# Tuning a minibinder against ClpS

The target was ClpS from Myxococcia, the adapter protein of the ATP-dependent Clp protease, and the starting design was a helical minibinder of 90 residues. All structures and binding effects described here were predicted by a model, and none is an experimental result.

Target sequence: MPKKEGALERDLQTLDKPKVQRPRLYEVLLHNDDYTTQEFVVYVLMRFFHHDAAKARQIMLHVHTRGVGVAGVFTYEVAETKAQQTIRFAREHEMPLQASIRAQEGSGGGEGSADGGGRA

Starting design: SEELRRRIEELLEEAAREARRVFGDNPEVMRALRDMEDKRGDPRALAEAIQEFFFKVADLENPSKEAVLRLAVMLSAVVARLQRELARQQ

A model of the two together, with the target as the first chain:
Amino acid sequence: MPKKEGALERDLQTLDKPKVQRPRLYEVLLHNDDYTTQEFVVYVLMRFFHHDAAKARQIMLHVHTRGVGVAGVFTYEVAETKAQQTIRFAREHEMPLQASIRAQEGSGGGEGSADGGGRA
Amino acid sequence: SEELRRRIEELLEEAAREARRVFGDNPEVMRALRDMEDKRGDPRALAEAIQEFFFKVADLENPSKEAVLRLAVMLSAVVARLQRELARQQ
């Protein structure tokens, strides 16, 4: 069942116009565990995510009670860097703290799936 | 073990010294610090008191960020070792 397309204009210059895009944002997640201390989580949130003490405590309590929480929201490369800094620092201090990133739903302005981005 | 308990005492003393240096003029913080130190003989009560003390400091209006960061690392080291001591007692 072919459809017609000859009735539309063929303005190739409109195909080359740059699109204004908002960058896709990524959440850095901290995961609760039974061994990482609450004080250590506050440290991470203040040092690597730049929260003040009150906000860091809020997030730490959320991670503790809900099992996971958002430490911050950034572009992909920054989120990846902060997750890796967190993991490396945790291991240096013998803490099993886990961190991960995920695409923030609704960021980026497009309908593309989270895995639709061009990756290297 | 006696090595673990000695390390706990050393780290707790370092944290208490830092807290006195920074917050010595704050009666509520100093009261929480004293309560923490009074629990040294009870690992579970001490771990709970450390948490209460740290949150008192973290909830201050505009506390020194550097002091909070230093205490967080110091107290985390104490609590982690208390957790190991408590696990051994079970």

The binder met ClpS with its third and fourth helices. On helix 3, Q51 hydrogen-bonded to target Q38, F54 lay against target E39 and V42, and F55 against R57 and M60, while D59 formed a salt bridge with that arginine. On helix 4, K65, V68, L69, A72 and V73 covered the target's Y43, M46 and R47. Further along, S76 and V79 met target T37, and R84 paired with target E94.

Variant 1. Q51D, on helix 3, was favored by the calculation and became the running best. The glutamine's hydrogen bond to target Q38 disappeared, and the aspartate sat near target E39, another negative charge. Both changes would normally be costs, so the contacts do not explain the gain.

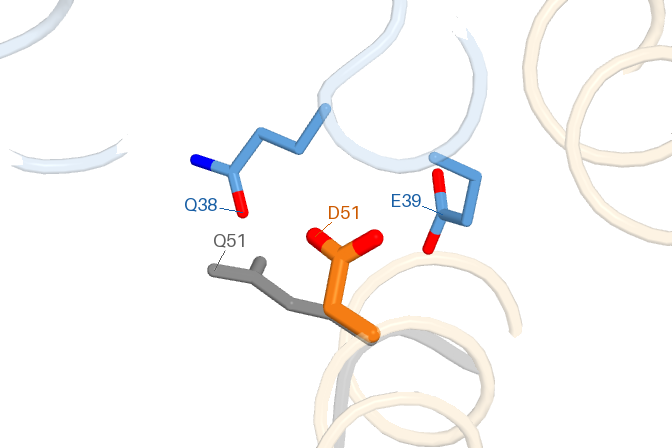
Q51D beside target Q38 and E39, with the old side chain in gray, the new one in orange and target residues in blue. Only one of the repeated predictions is pictured each time, with dashes for its possible hydrogen bonds; the text follows the consensus of the predictions, so the two can differ.

Variant 2. F55T, also on helix 3, brought a large predicted loss. In the running best, the ring rested against target Q38, R57 and M60. Threonine kept no lasting contact, probably being too short to reach, and binder K65 also lost touch with target M46.

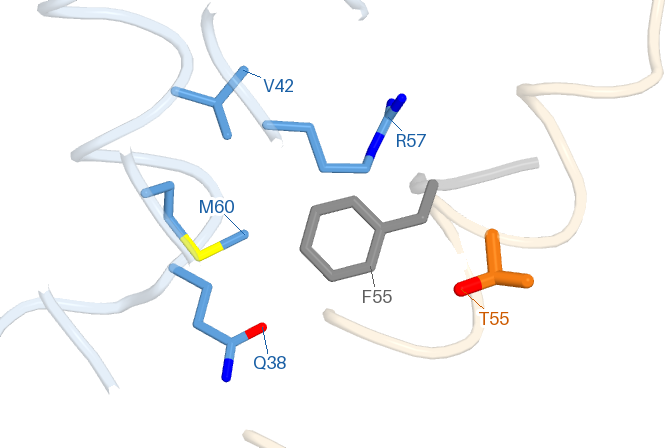
F55T with target Q38, V42, R57 and M60.

Variant 3. The helix 3 pair D51H and F54M was strongly disfavored. It removed the charge near target E39 and the ring lying on E39 and V42. The model could not place this binder reliably, and neither substitution can be blamed separately.

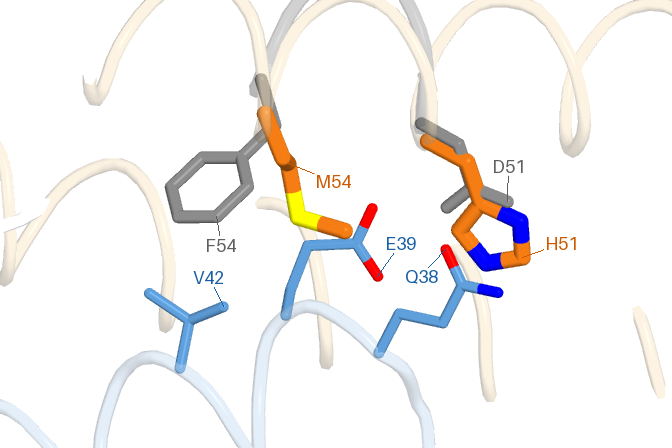
D51H and F54M laid onto the earlier pose, near target Q38, E39 and V42.

Variant 4. With F55E, the calculation showed a large loss, and the binding position became uncertain. Glutamate might have paired with target R57, but a charged group is probably a poor replacement for a nonpolar surface against target M60.

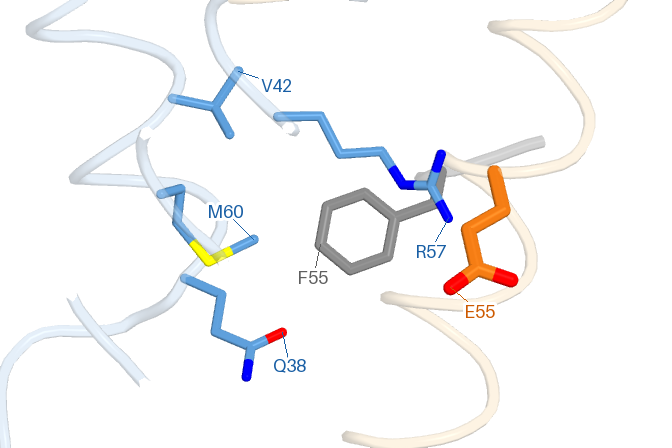
F55E laid onto the earlier pose, with target Q38, V42, R57 and M60.

Variant 5. S76K, on helix 4, made little predicted difference and was not kept. Serine had hydrogen-bonded to target T37 and touched F40, whereas lysine leaned on T37 and formed a salt bridge with E39. The binder shifted, gaining contacts with target V42, M46 and Y43 while F55 left target Q38 and M60 and K65 left M46. These changes may have roughly cancelled.

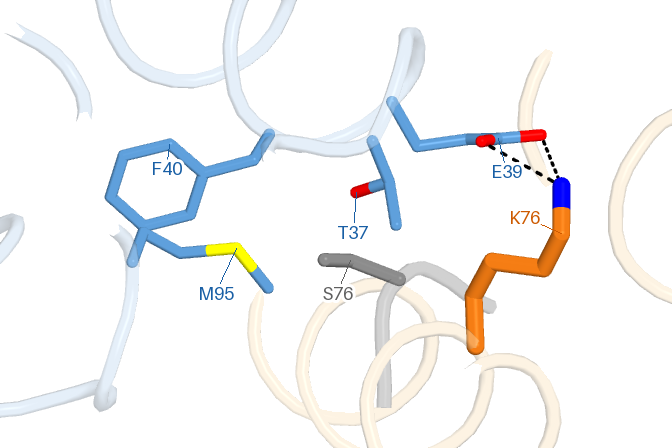
S76K among target T37, E39, F40 and M95.

Variant 6. Combining F55Q and D59E on helix 3 produced a large predicted loss, with no dependable placement. The ring against target Q38, R57 and M60 became a polar amide, and the acid paired with R57 grew longer. The damage at position 55 in earlier variants makes F55Q the likelier cause, though it was not isolated.

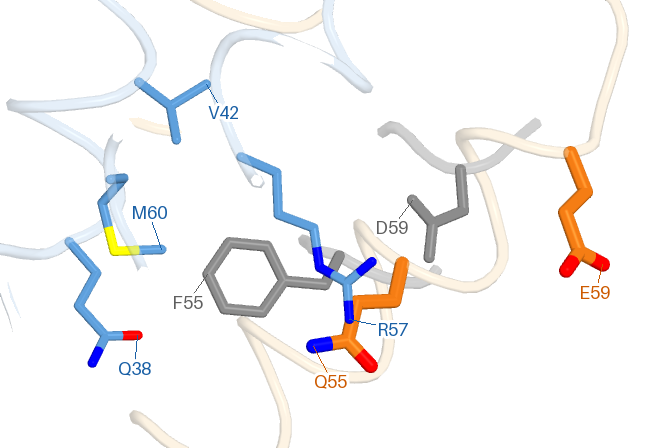
F55Q and D59E laid onto the earlier pose, near target Q38, V42, R57 and M60.

Variant 7. The calculation disfavored A80G, on helix 4. Alanine had only grazed target T37 and M95, and glycine made no consistent contact. The binder shifted, bringing helix 3 against target V42, Y43 and M46 but breaking D59's salt bridge and F55's contacts with target Q38 and M60. Glycine may have loosened the helix.

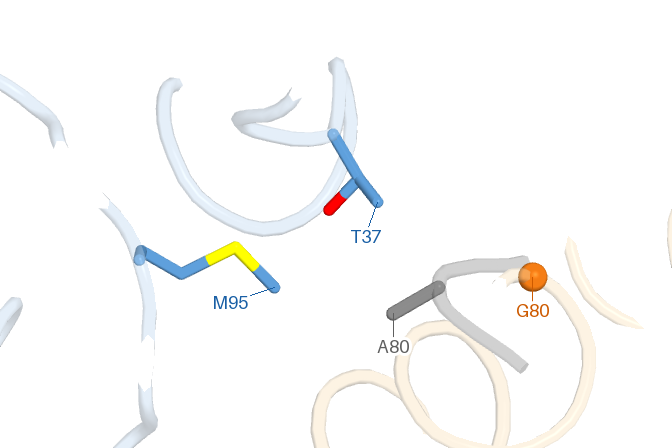
A80G near target T37 and M95.

Variant 8. P63L in a loop and V79R on helix 4 together gave a large predicted loss. Position 63 had no stable target contact either way. Arginine retained valine's contact with target T37 and added a salt bridge to E39, so the contacts offer no explanation. Losing proline could have altered the loop.

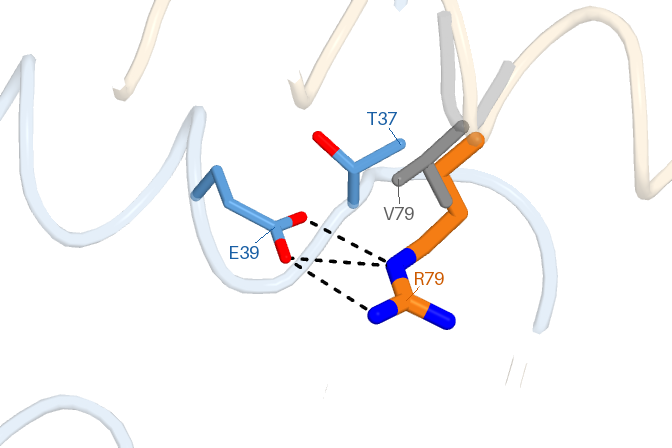
V79R with target T37 and E39.

Variant 9. I50K with F54H, both on helix 3, was heavily disfavored, and the model settled on no clear binding position. Isoleucine had just brushed target E39, while phenylalanine lay against E39 and V42. Making both positions more polar may have weakened this packing or the binder's own fold.

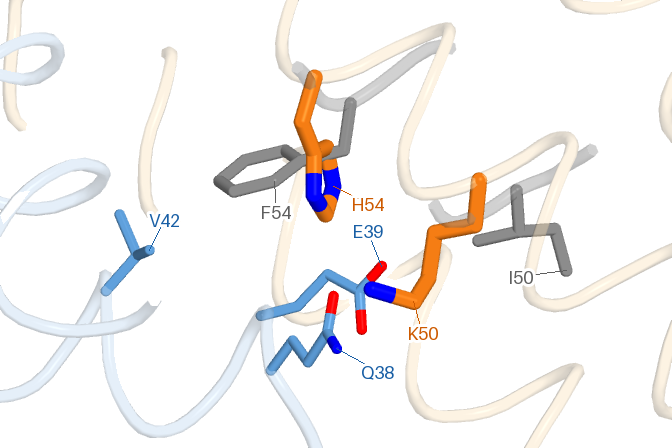
I50K and F54H laid onto the earlier pose, near target Q38, E39 and V42.

Variant 10. A large predicted loss followed F54M with D59E, and the placement was again unreliable. The pair altered both the ring on target E39 and V42 and the acid bridging to R57. Each substitution had appeared in another disfavored pair, but neither was tested alone.

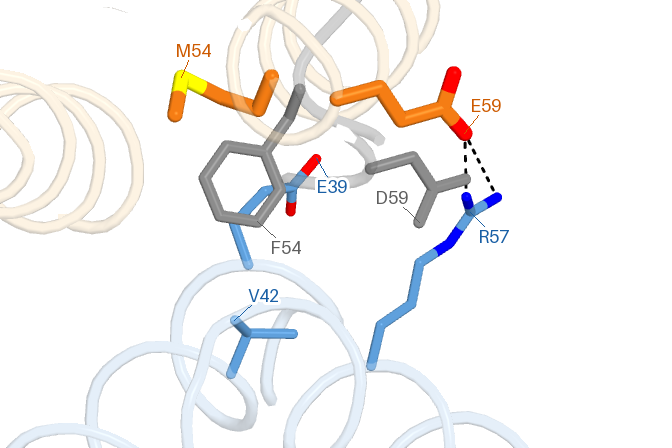
F54M and D59E with target E39, V42 and R57.

Variant 11. S76Q was strongly disfavored by the calculation. Glutamine lay against target E39 and F40 but gave up serine's hydrogen bond to T37. Size alone is an unlikely explanation, since lysine was tolerated. Perhaps lysine made up for the missing bond with a salt bridge, which glutamine cannot form.

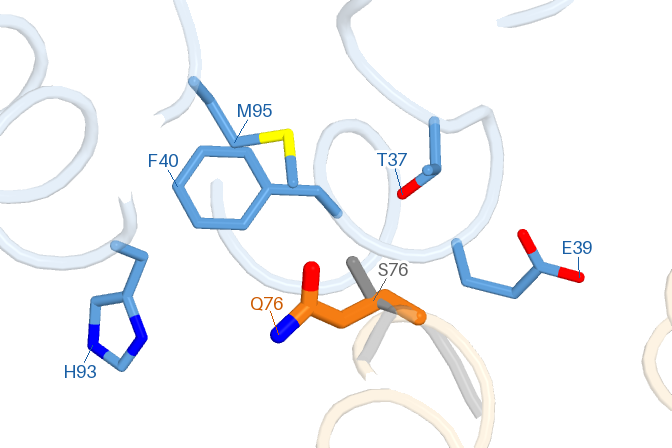
S76Q among target T37, E39, F40, H93 and M95.

Variant 12. D51Y left the prediction essentially unchanged, so aspartate stayed. Tyrosine removed the like charge near target E39, rested against Q38 and R57, and hydrogen-bonded to R57. Binder F55 traded target Q38 for V42. The richer contacts brought no clear advantage.

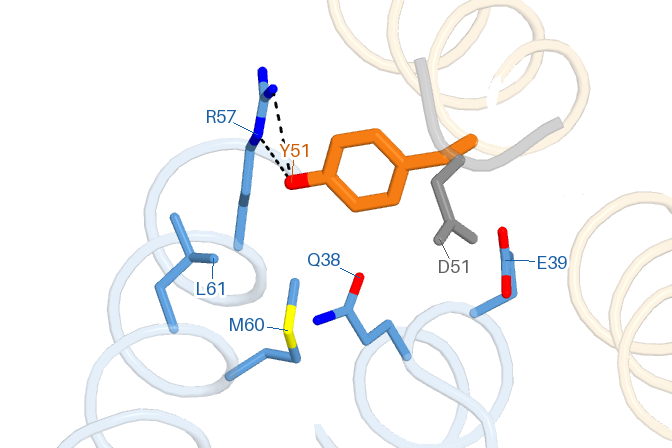
D51Y with target Q38, E39, R57, M60 and L61.

Variant 13. F54L on helix 3 and V79T on helix 4 came out as a large predicted loss, without a trustworthy pose. Leucine lacks the flat face that had covered target E39 and V42, and threonine adds polarity where valine touched target T37. Either could have contributed.

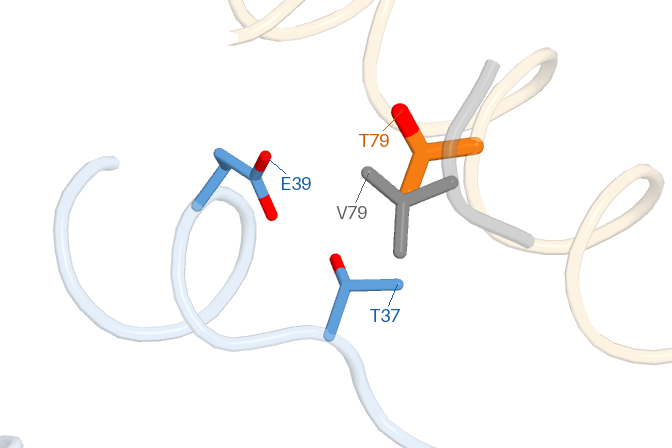
V79T near target T37 and E39.

Variant 14. The helix 4 substitutions V68F and V73A were disfavored. Phenylalanine kept valine's contact with target M46 and reached A53, while alanine still touched target Y43. The larger residue may have crowded its site, or the smaller one left a gap.

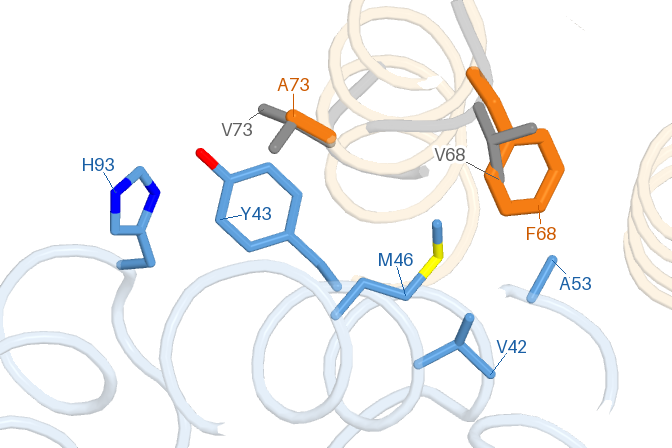
V68F and V73A with target V42, Y43, M46, A53 and H93.

Variant 15. For F55Y with S76Y, the predicted loss was large and the binder's position unresolved. One substitution added a hydroxyl to the ring beside target R57 and M60, and the other put a bulky ring where serine had bonded to target T37. Crowding is plausible at either site.

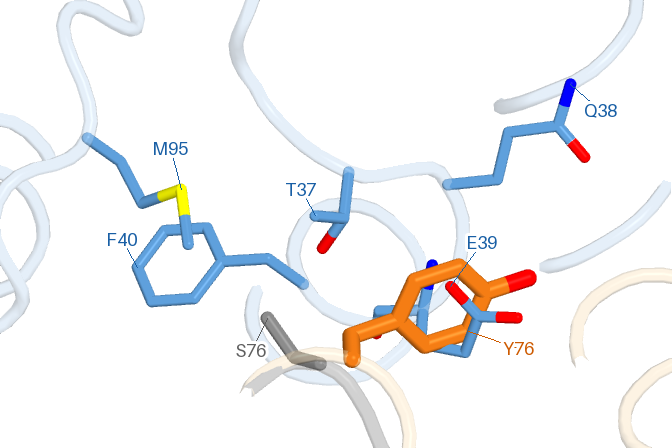
S76Y laid onto the earlier pose, among target T37, Q38, E39, F40 and M95.

Variant 16. F55M on helix 3 and V73L on helix 4 gave a predicted gain and became the running best. Methionine left target Q38 but stayed against R57 and M60. Where valine had touched only target Y43, leucine also reached F40, F89 and H93. Binder A58 gained contact with target R57, while D59 lost its salt bridge. Fuller packing against the aromatic residues is a plausible reason, although the pair cannot be separated.

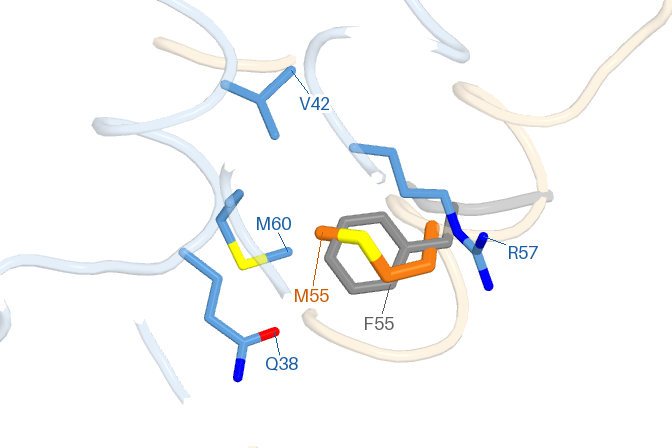
F55M with target Q38, V42, R57 and M60.

Variant 17. F54K, made on this new running best, was strongly disfavored and left no convincing pose. Despite the negative charge of target E39, lysine could not stand in for the ring, which suggests that nonpolar packing against E39 and V42 mattered more here than charge pairing.

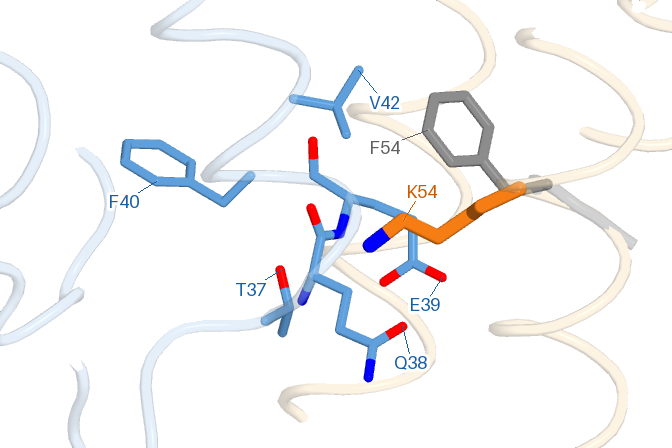
F54K laid onto the earlier pose, near target T37, Q38, E39, F40 and V42.

The best design overall was variant 16, carrying Q51D, F55M and V73L. It was strongly favored over the start by the calculation, and its interface was modelled with confidence.

Final design: SEELRRRIEELLEEAAREARRVFGDNPEVMRALRDMEDKRGDPRALAEAIDEFFMKVADLENPSKEAVLRLALMLSAVVARLQRELARQQ

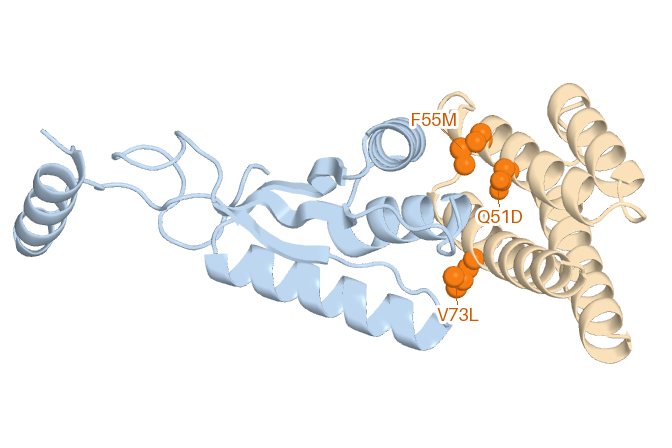
The final complex, with the target in pale blue, the binder in pale orange and the changed side chains as orange spheres.

For this target, the predictions favor nonpolar packing from both helices. On helix 3, that means phenylalanine at 54 against target E39 and V42, and a sizeable hydrophobic residue at 55 against target R57 and M60. Every variant that replaced F54 fared much worse, though only lysine was tried alone. At 55, phenylalanine and methionine were accommodated, while threonine and glutamate are best avoided. Position 51 was more permissive, with aspartate favored over glutamine and tyrosine doing about as well as aspartate.

On helix 4, the favored design kept K65, V68, L69 and A72 along the target's Y43 and M46, and had leucine at 73, reaching target F40, F89 and H93. Near target T37, the predictions support serine or lysine over glutamine at 76, and alanine over glycine at 80, with valine retained at 79. They give little reason to chase salt bridges: new ones to target E39 came with no net gain, and the best design did without the one to R57.